The starting design is a 68-residue minibinder that rests its second and third helices against its target, a PD-(D/E)XK endonuclease-like domain-containing protein from the Asgard group.

Target sequence: MANTSDDIVRRDYQHGRVAYAFQWNRFNHQELGNETGDLASLWAHLSTIHSGKIPENLFSDPFFTRASRLRLITMSNAKKVGFRKQLMRSGSIIKKVDDDLVEKIRDYHRTRNDHSYSADHGILKDFLYHDLQTIAIEVPVWSERYKVTGHVDLVRYVDGHIQVCDYKPGSLETTQRRFIDSLPQVSAYGEMMAHHLANTLRSAFEAPLLPKIMCCIFDTHSSWHFGAELFVQLCETGYLEEIKSAHSL

Starting binder sequence: SREEERIFERMLRELERELAEARSDEEMLEIFISFLQRHKEEIGDNYKEYLKEFSKALFRALRDRRRR

The two are predicted to dock like this:
Amino acid sequence: MANTSDDIVRRDYQHGRVAYAFQWNRFNHQELGNETGDLASLWAHLSTIHSGKIPENLFSDPFFTRASRLRLITMSNAKKVGFRKQLMRSGSIIKKVDDDLVEKIRDYHRTRNDHSYSADHGILKDFLYHDLQTIAIEVPVWSERYKVTGHVDLVRYVDGHIQVCDYKPGSLETTQRRFIDSLPQVSAYGEMMAHHLANTLRSAFEAPLLPKIMCCIFDTHSSWHFGAELFVQLCETGYLEEIKSAHSL
Amino acid sequence: SREEERIFERMLRELERELAEARSDEEMLEIFISFLQRHKEEIGDNYKEYLKEFSKALFRALRDRRRR
Repeated sequence: MANTSDDIVRRDYQHGRVAYAFQWNRFNHQELGNETGDLASLWAHLSTIHSGKIPENLFSDPFFTRASRLRLITMSNAKKVGFRKQLMRSGSIIKKVDDDLVEKIRDYHRTRNDHSYSADHGILKDFLYHDLQTIAIEVPVWSERYKVTGHVDLVRYVDGHIQVCDYKPGSLETTQRRFIDSLPQVSAYGEMMAHHLANTLRSAFEAPLLPKIMCCIFDTHSSWHFGAELFVQLCETGYLEEIKSAHSL
Repeated sequence: SREEERIFERMLRELERELAEARSDEEMLEIFISFLQRHKEEIGDNYKEYLKEFSKALFRALRDRRRR
């Protein structure tokens, strides 16, 4: 399905030393919009981002941490493997090898004969323009509760859920530890997104239902899926390295 | 219940009328949020189901404004 350039909107942000280009495919969003009320909440939230009405000061606040800097507590590689297996057995994480997302990223690289770090912007933009399930890219997220900020690579709607996705370039062998080490970052994206969507309805409902947000970390070999609630679980079970600020204690 | 269905249908017709008069996508969103705020007590514990149905009306209106 082709969409027009008028349906893809953009807002540039300078957050710290990094320039981000929020982009939103409103045609895809509208075509998906009948599936759940959460997509209306997402429309409202993305509209706020597009208009620039977000708390940009948090992205440079020294008391906030970027999601990409979140870490698990120090563990041996054997303990990390055991932890991953435990999460898989409980159903908290699911590995997929036959995922359309993985096939699309393989096709991107195949048609270009090469892969480099500089192609990351082209990769996300390719999804936005050609994947009907991709709604937005480089989406700012923040949490005053956890003192965390971030930028989500891809926001998609897949299998009945809004999905926050993070692409990790590299081979399967180098990404096994990277997957486990990426759990805090990407689960935080999901938790923050869930709260953003719930807060859109706050004035209508005193106790807003927290929408189910799925998280995905993927490379050219596989994708890993989990619910955003994993972030709270990591915090509560002591697996997340303490997020410290002079005022958070 | 039949009473809840009557209330829902009245709310849905109200929303559809207001969205039809919107002059922009931004105004449609304002109308949608204001509508939810006005009816929050009547929506009550049904908000998940009702929000889904009301969102269908929003996205229909958004699509209807798009050029074909």

All structures and binding changes described here are computational predictions, with nothing measured at the bench.

On the binder's second helix, Leu29 and Phe32 lie against the target helix bearing Ala40, Trp43 and Ala44. The binder's Gln37, Lys40, Ile43, Tyr47 and Lys48 follow a stretch of the target from Ser203 to Leu209. Along the binder's third helix, Leu51, Lys56, Phe59, Leu62, Arg63 and Arg66 meet target residues between Phe27 and Trp43, and Arg66 also reaches the target's Asp7. Each design is compared with the parent sequence, meaning the best one so far.

Q: What happens with Phe59Val, in the binder's third helix?

A: The modelled interaction gets much weaker. In the parent sequence, the Phe59 ring nestles among the target's His29, Gln30, Gly33, Leu39, Ala40 and Trp43. With valine, the binder cannot be placed reliably. A short, branched side chain probably cannot span that surface, and the substitution is dropped.

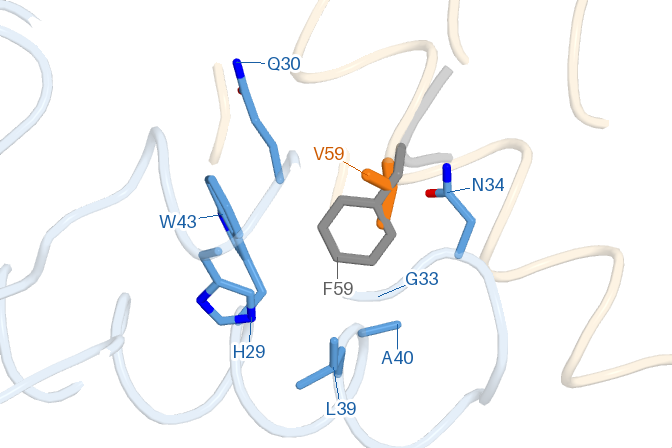
Phe59Val, with the old side chain in gray, the new one in orange, and target residues including Gly33, Leu39 and Trp43 in blue. Each close-up shows one of several predicted models, with close polar atoms joined by dashes; some don't hold up in repeat predictions, and the text doesn't count them.

Q: How does Tyr47Trp + Phe59His fare?

A: It is predicted to impair binding severely. No dependable arrangement of the complex emerges. Tryptophan enlarges a third-helix ring that lay against the target's Phe205 and Leu209, while histidine puts a smaller, more polar ring at position 59. Either could be responsible, and neither is kept.

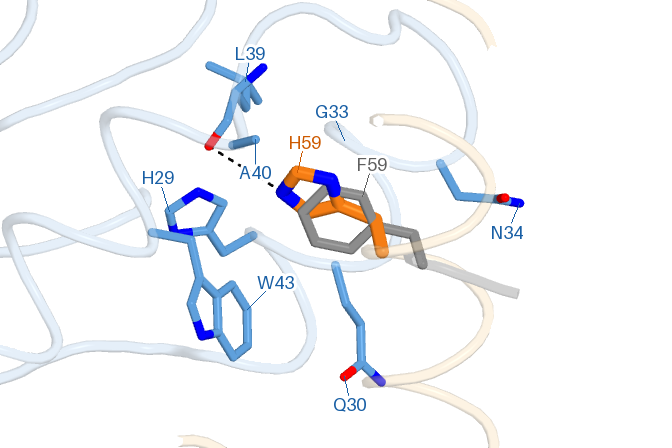
Phe59His beside the target's His29, Gln30, Leu39 and Trp43.

Q: What about Lys56Tyr + Phe59Ile?

A: Computed binding goes down sharply, and the binder's position becomes uncertain. Lys56 had touched the target's Asn34. Isoleucine keeps position 59 hydrophobic but lacks a broad, flat ring, so it may share valine's problem, although the tyrosine could also contribute. The parent sequence stays.

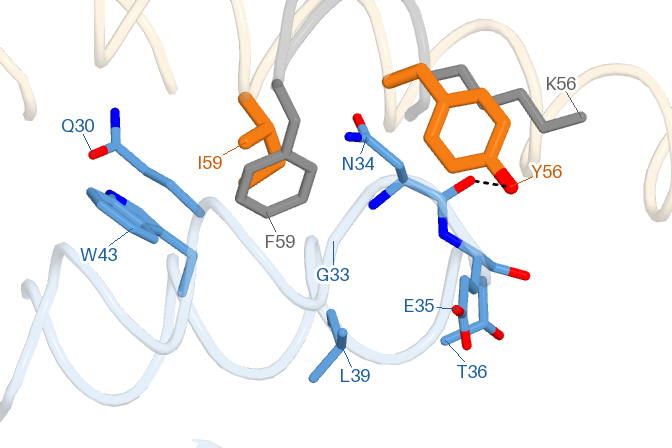
Lys56Tyr + Phe59Ile with the target's Gly33, Asn34, Leu39 and Trp43.

Q: What does Leu36Phe, in the second helix, do?

A: Predicted binding is about the same. Leucine only grazed the target's Leu201 and Ala204, whereas phenylalanine leans on its Phe205. The binder's Lys40 gains a salt bridge to the target's Glu206, but its Phe32 loses touch with the target's Ala40. Gains and losses seem to cancel, and the substitution is not adopted.

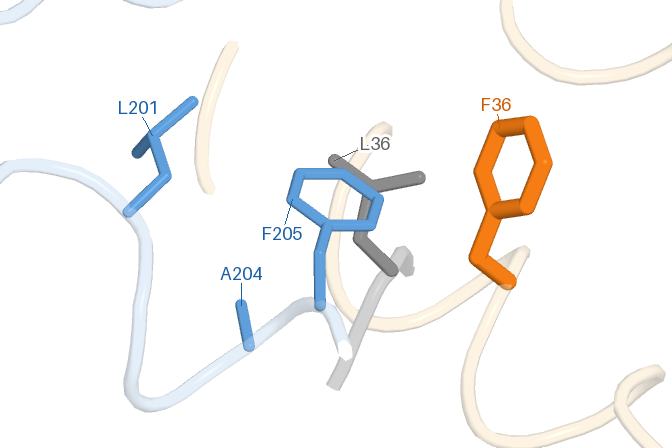
Leu36Phe near the target's Leu201, Ala204 and Phe205.

Q: What is the effect of Phe59Ser?

A: This substitution is predicted to diminish binding greatly. The complex no longer has a well-defined geometry. Small, polar serine presumably leaves bare the hydrophobic surface around the target's Leu39 and Trp43, so phenylalanine remains.

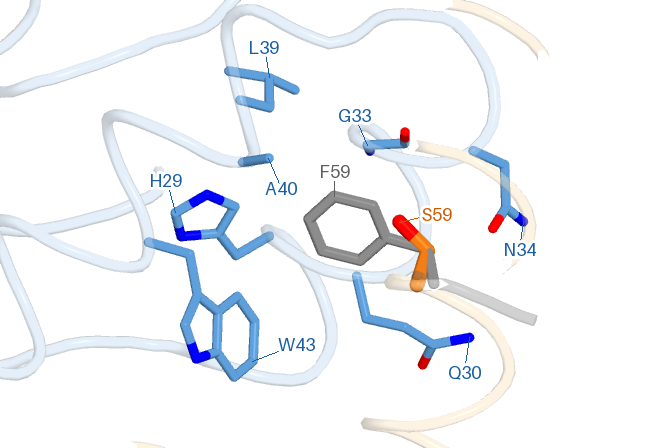
Phe59Ser among the target's Gly33, Leu39, Ala40 and Trp43.

Q: And Phe59Asp?

A: The modelled interaction again gets far weaker, with no trustworthy placement of the binder. Aspartate removes the ring and brings a charge that is costly to bury. Since uncharged valine and serine also fare badly, losing the ring is probably explanation enough. The design is discarded.

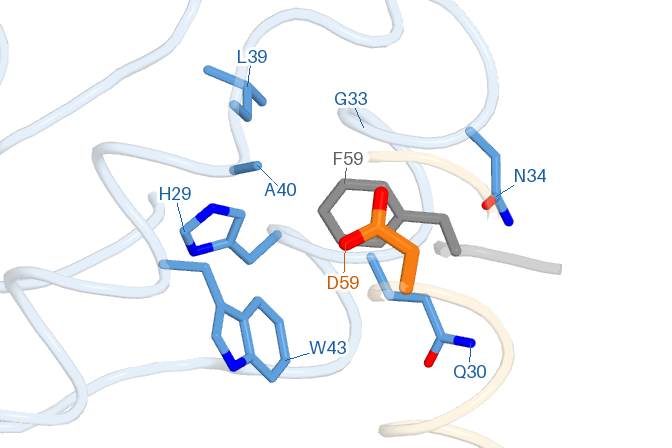
Phe59Asp facing the target's His29, Gly33, Leu39 and Trp43.

Q: What follows from Gly44Leu, in the loop between the binder's second and third helices?

A: Computed binding goes down. Glycine had no lasting contact with the target, and leucine reaches the target's Phe205. Farther off, the binder's Arg63 trades a hydrogen bond with the target's Asn34 for a salt bridge with Glu31. These contacts do not explain the decline, but glycine allows backbone angles that leucine resists, so the turn may be strained. Glycine stays.

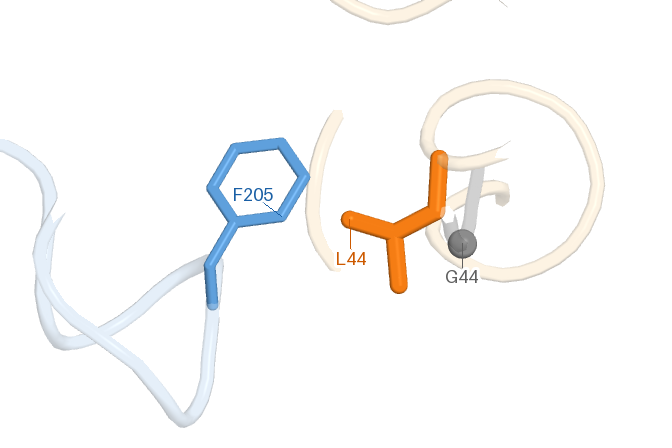
Gly44Leu next to the target's Phe205.

Q: How does Lys56Gln compare with the parent sequence?

A: The modelled interaction is essentially unchanged. Glutamine touches the target's Asn34 as lysine did and adds a hydrogen bond to its backbone. Such a bond may do little more than replace one with water. The substitution is not carried forward.

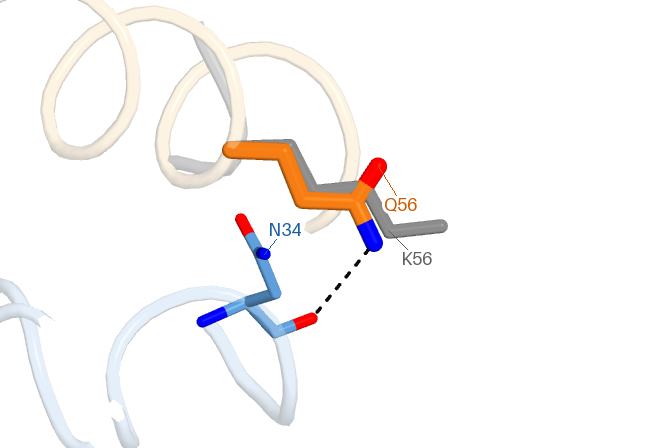
Lys56Gln alongside the target's Asn34.

Q: What comes of Gly44Leu + Lys48Leu?

A: The pair is predicted to impair binding heavily, leaving no reliable bound arrangement. Lys48, early in the third helix, had rested on the target's Leu209. The drop exceeds that of Gly44Leu alone, which suggests that replacing the long, flexible lysine adds harm, at least alongside the altered loop. Both are set aside.

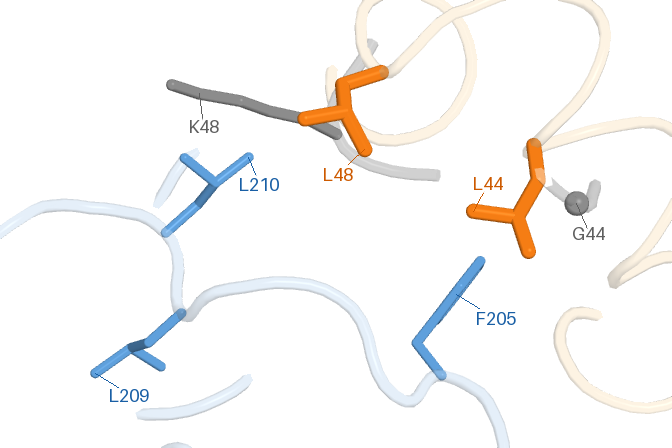
Gly44Leu + Lys48Leu with the target's Phe205, Leu209 and Leu210.

Q: What does Arg66Leu, near the binder's C-terminus, do?

A: Computed binding holds roughly level. Arginine formed a salt bridge with the target's Asp7, touched Phe27 and hydrogen-bonded to Gln30. Leucine simply sits against Gln30, while contacts shift along the third helix. Those polar links therefore appear dispensable, but with no gain the parent sequence stands.

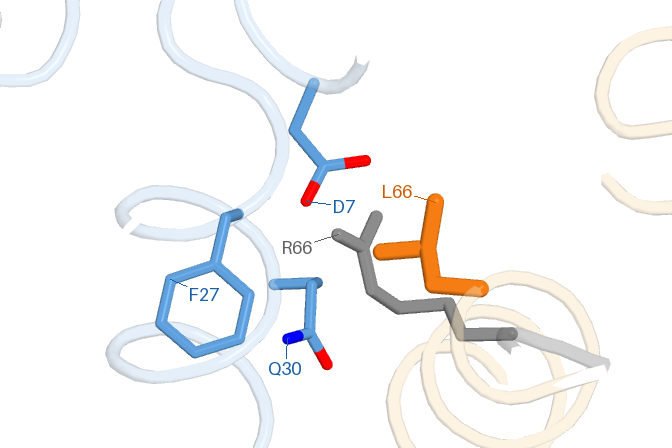
Arg66Leu by the target's Asp7, Phe27 and Gln30.

Q: What happens with Leu51Phe, in the third helix?

A: The modelled interaction gets stronger. Leucine touched the target's Gly37, whereas phenylalanine reaches a hydrophobic cluster formed by the target's Leu201, Phe205, Pro208 and Leu209. The binder's Lys52 and Ser55 take over the contact with Gly37. The larger ring probably fills space that leucine left open, and this design becomes the parent sequence.

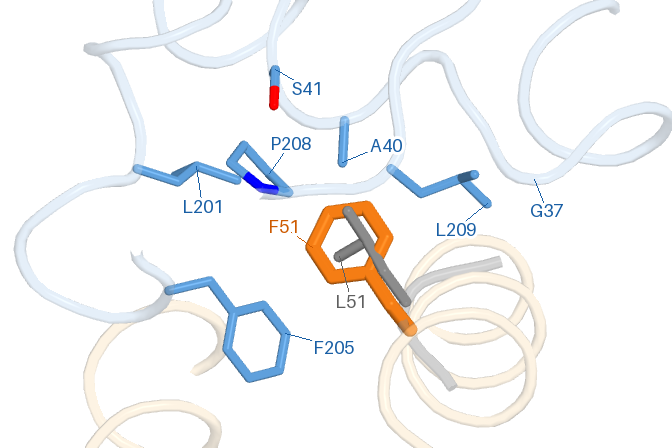
Leu51Phe amid the target's Gly37, Leu201, Phe205, Pro208 and Leu209.

Q: How does Ile33Met + Lys40Ile, both in the second helix, turn out?

A: Computed binding goes down steeply. Methionine meets the target's Leu201 just as Ile33 did. Lys40 only brushed the target's Ala204, and its replacement settles against Ala204 and Phe205, while the binder's Leu36 loses its contact with Ala204. These modest shifts do not account for so large a fall, and neither substitution can be singled out. Both are dropped.

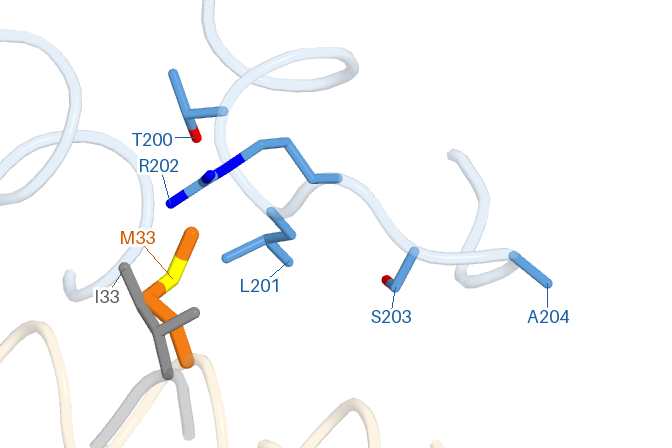
Ile33Met beside the target's Thr200 to Ala204, including Leu201.

Q: What is the result of Leu36Ala + Phe51Ala?

A: This design is predicted to diminish binding. Ala36 keeps leucine's contacts with the target's Ala204 and Phe205. Ala51 still touches Phe205 but no longer reaches the target's Leu201, Pro208 or Leu209. The missing ring is the likelier cause, though the pairing prevents a firm verdict. The parent sequence is retained.

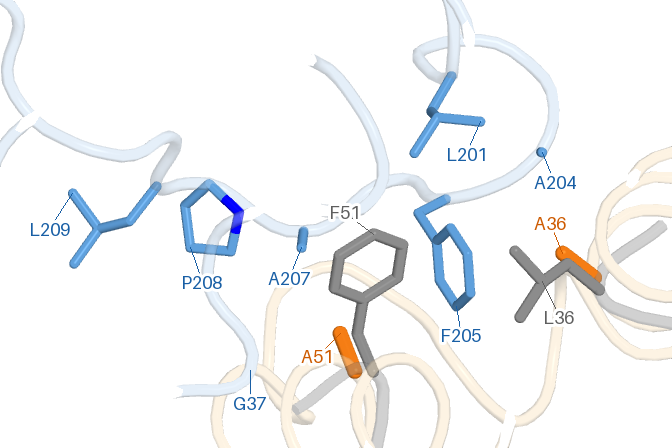
Leu36Ala + Phe51Ala with the target's Leu201, Ala204, Phe205, Pro208 and Leu209.

Q: What about Gln37Lys + Tyr47Gln?

A: Together they are predicted to improve binding. In the second helix, Lys37 gives up glutamine's hydrogen bond to the target's Ser203 but stays against Ala204. In the third, Gln47 preserves tyrosine's contacts with the target's Phe205 and Ala207 and adds a hydrogen bond to the Ala207 backbone. A flexible amide may suit the exposed backbone of this target loop, but the credit belongs to the pair. Both join Phe51 in the parent sequence.

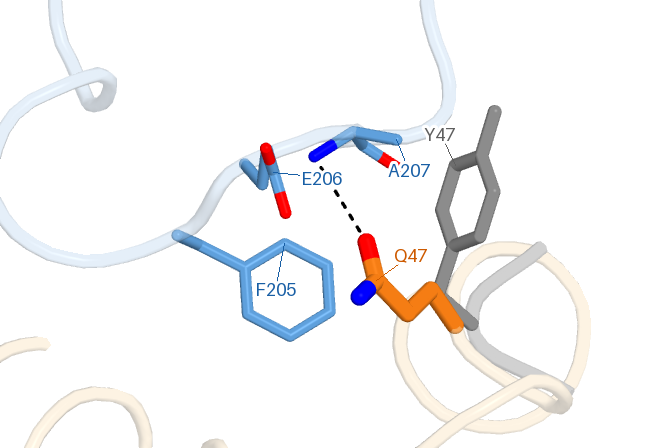
Tyr47Gln against the target's Phe205, Glu206 and Ala207.

Q: What is the effect of Leu36Gly?

A: Computed binding goes up. Leucine pressed on the target's Phe205, which glycine hardly reaches. However, the binder's Phe32 now meets Phe205, and its Lys40 hydrogen-bonds to the backbone of the target's Arg202 and Ser203, although its Gln47 loses contact with Phe205. Glycine usually destabilizes a helix, but here removing the side chain may let neighbors approach the target more closely. The substitution is kept.

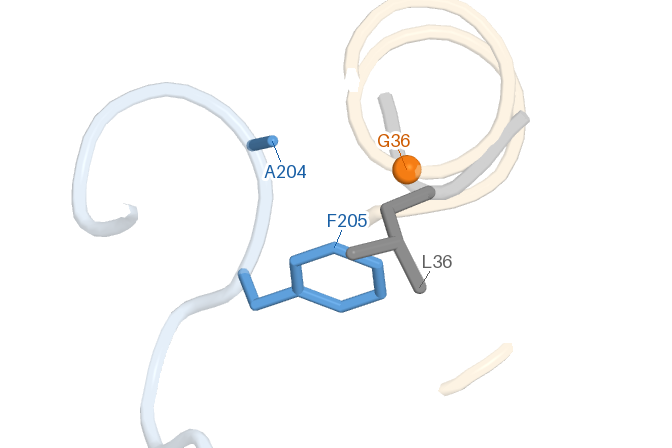
Leu36Gly opposite the target's Ala204 and Phe205.

Q: How does Arg60Glu, in the third helix, fare?

A: The modelled interaction gets much weaker. Arg60 only skimmed the target's Asn34, yet with glutamate the binder has no convincing placement. Lost contacts cannot explain this. One possibility is that the new negative charge is repelled by the target's nearby Glu31 and Glu35. Arginine stays.

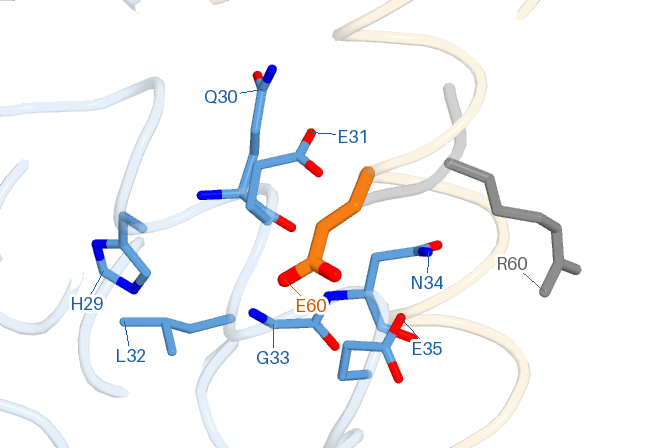
Arg60Glu, laid onto the parent sequence's pose, near the target's Glu31, Asn34 and Glu35.

The best design overall carries Leu36Gly + Gln37Lys + Tyr47Gln + Leu51Phe. Its interface is predicted with confidence, and its modelled interaction is far stronger than the starting design's.

Final binder sequence: SREEERIFERMLRELERELAEARSDEEMLEIFISFGKRHKEEIGDNQKEYFKEFSKALFRALRDRRRR

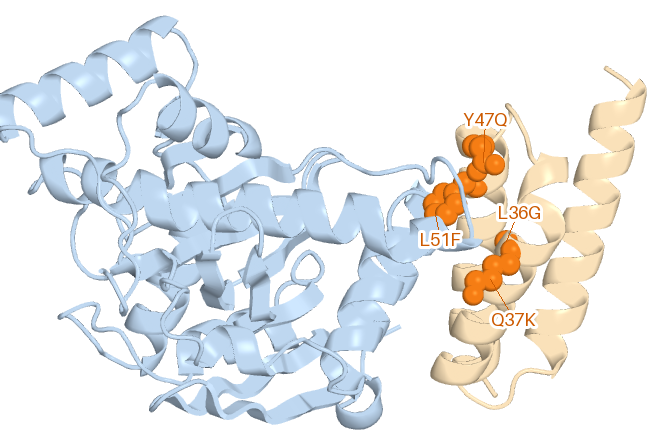
The whole final complex, with the target in pale blue, the binder in pale orange and the side chains that differ from the start as orange spheres.

For this target, the predictions favor two aromatic anchors on the binder's third helix. Phe59 covers the target surface around Gly33, Leu39, Ala40 and Trp43, and Phe51 fits among the target's Leu201, Phe205, Pro208 and Leu209. The binder's Leu29, Phe32, Ile33 and Ile43 extend this hydrophobic face. At its edge, the favored design uses long polar side chains: Lys37 lies against the target's Ser203 and Ala204, while Lys40 and Gln47 hydrogen-bond to the target's backbone between Arg202 and Ala207. Glycine does best among the residues tried at binder position 36, and positions 56 and 66 tolerate glutamine and leucine, respectively.

The predictions disfavor giving up the phenyl ring at binder position 59, putting leucine in place of the loop's Gly44, and reversing the charge of Arg60. They also suggest caution about shrinking the binder's Phe51 or making its Lys40 or Lys48 hydrophobic, though those changes appear only alongside other substitutions.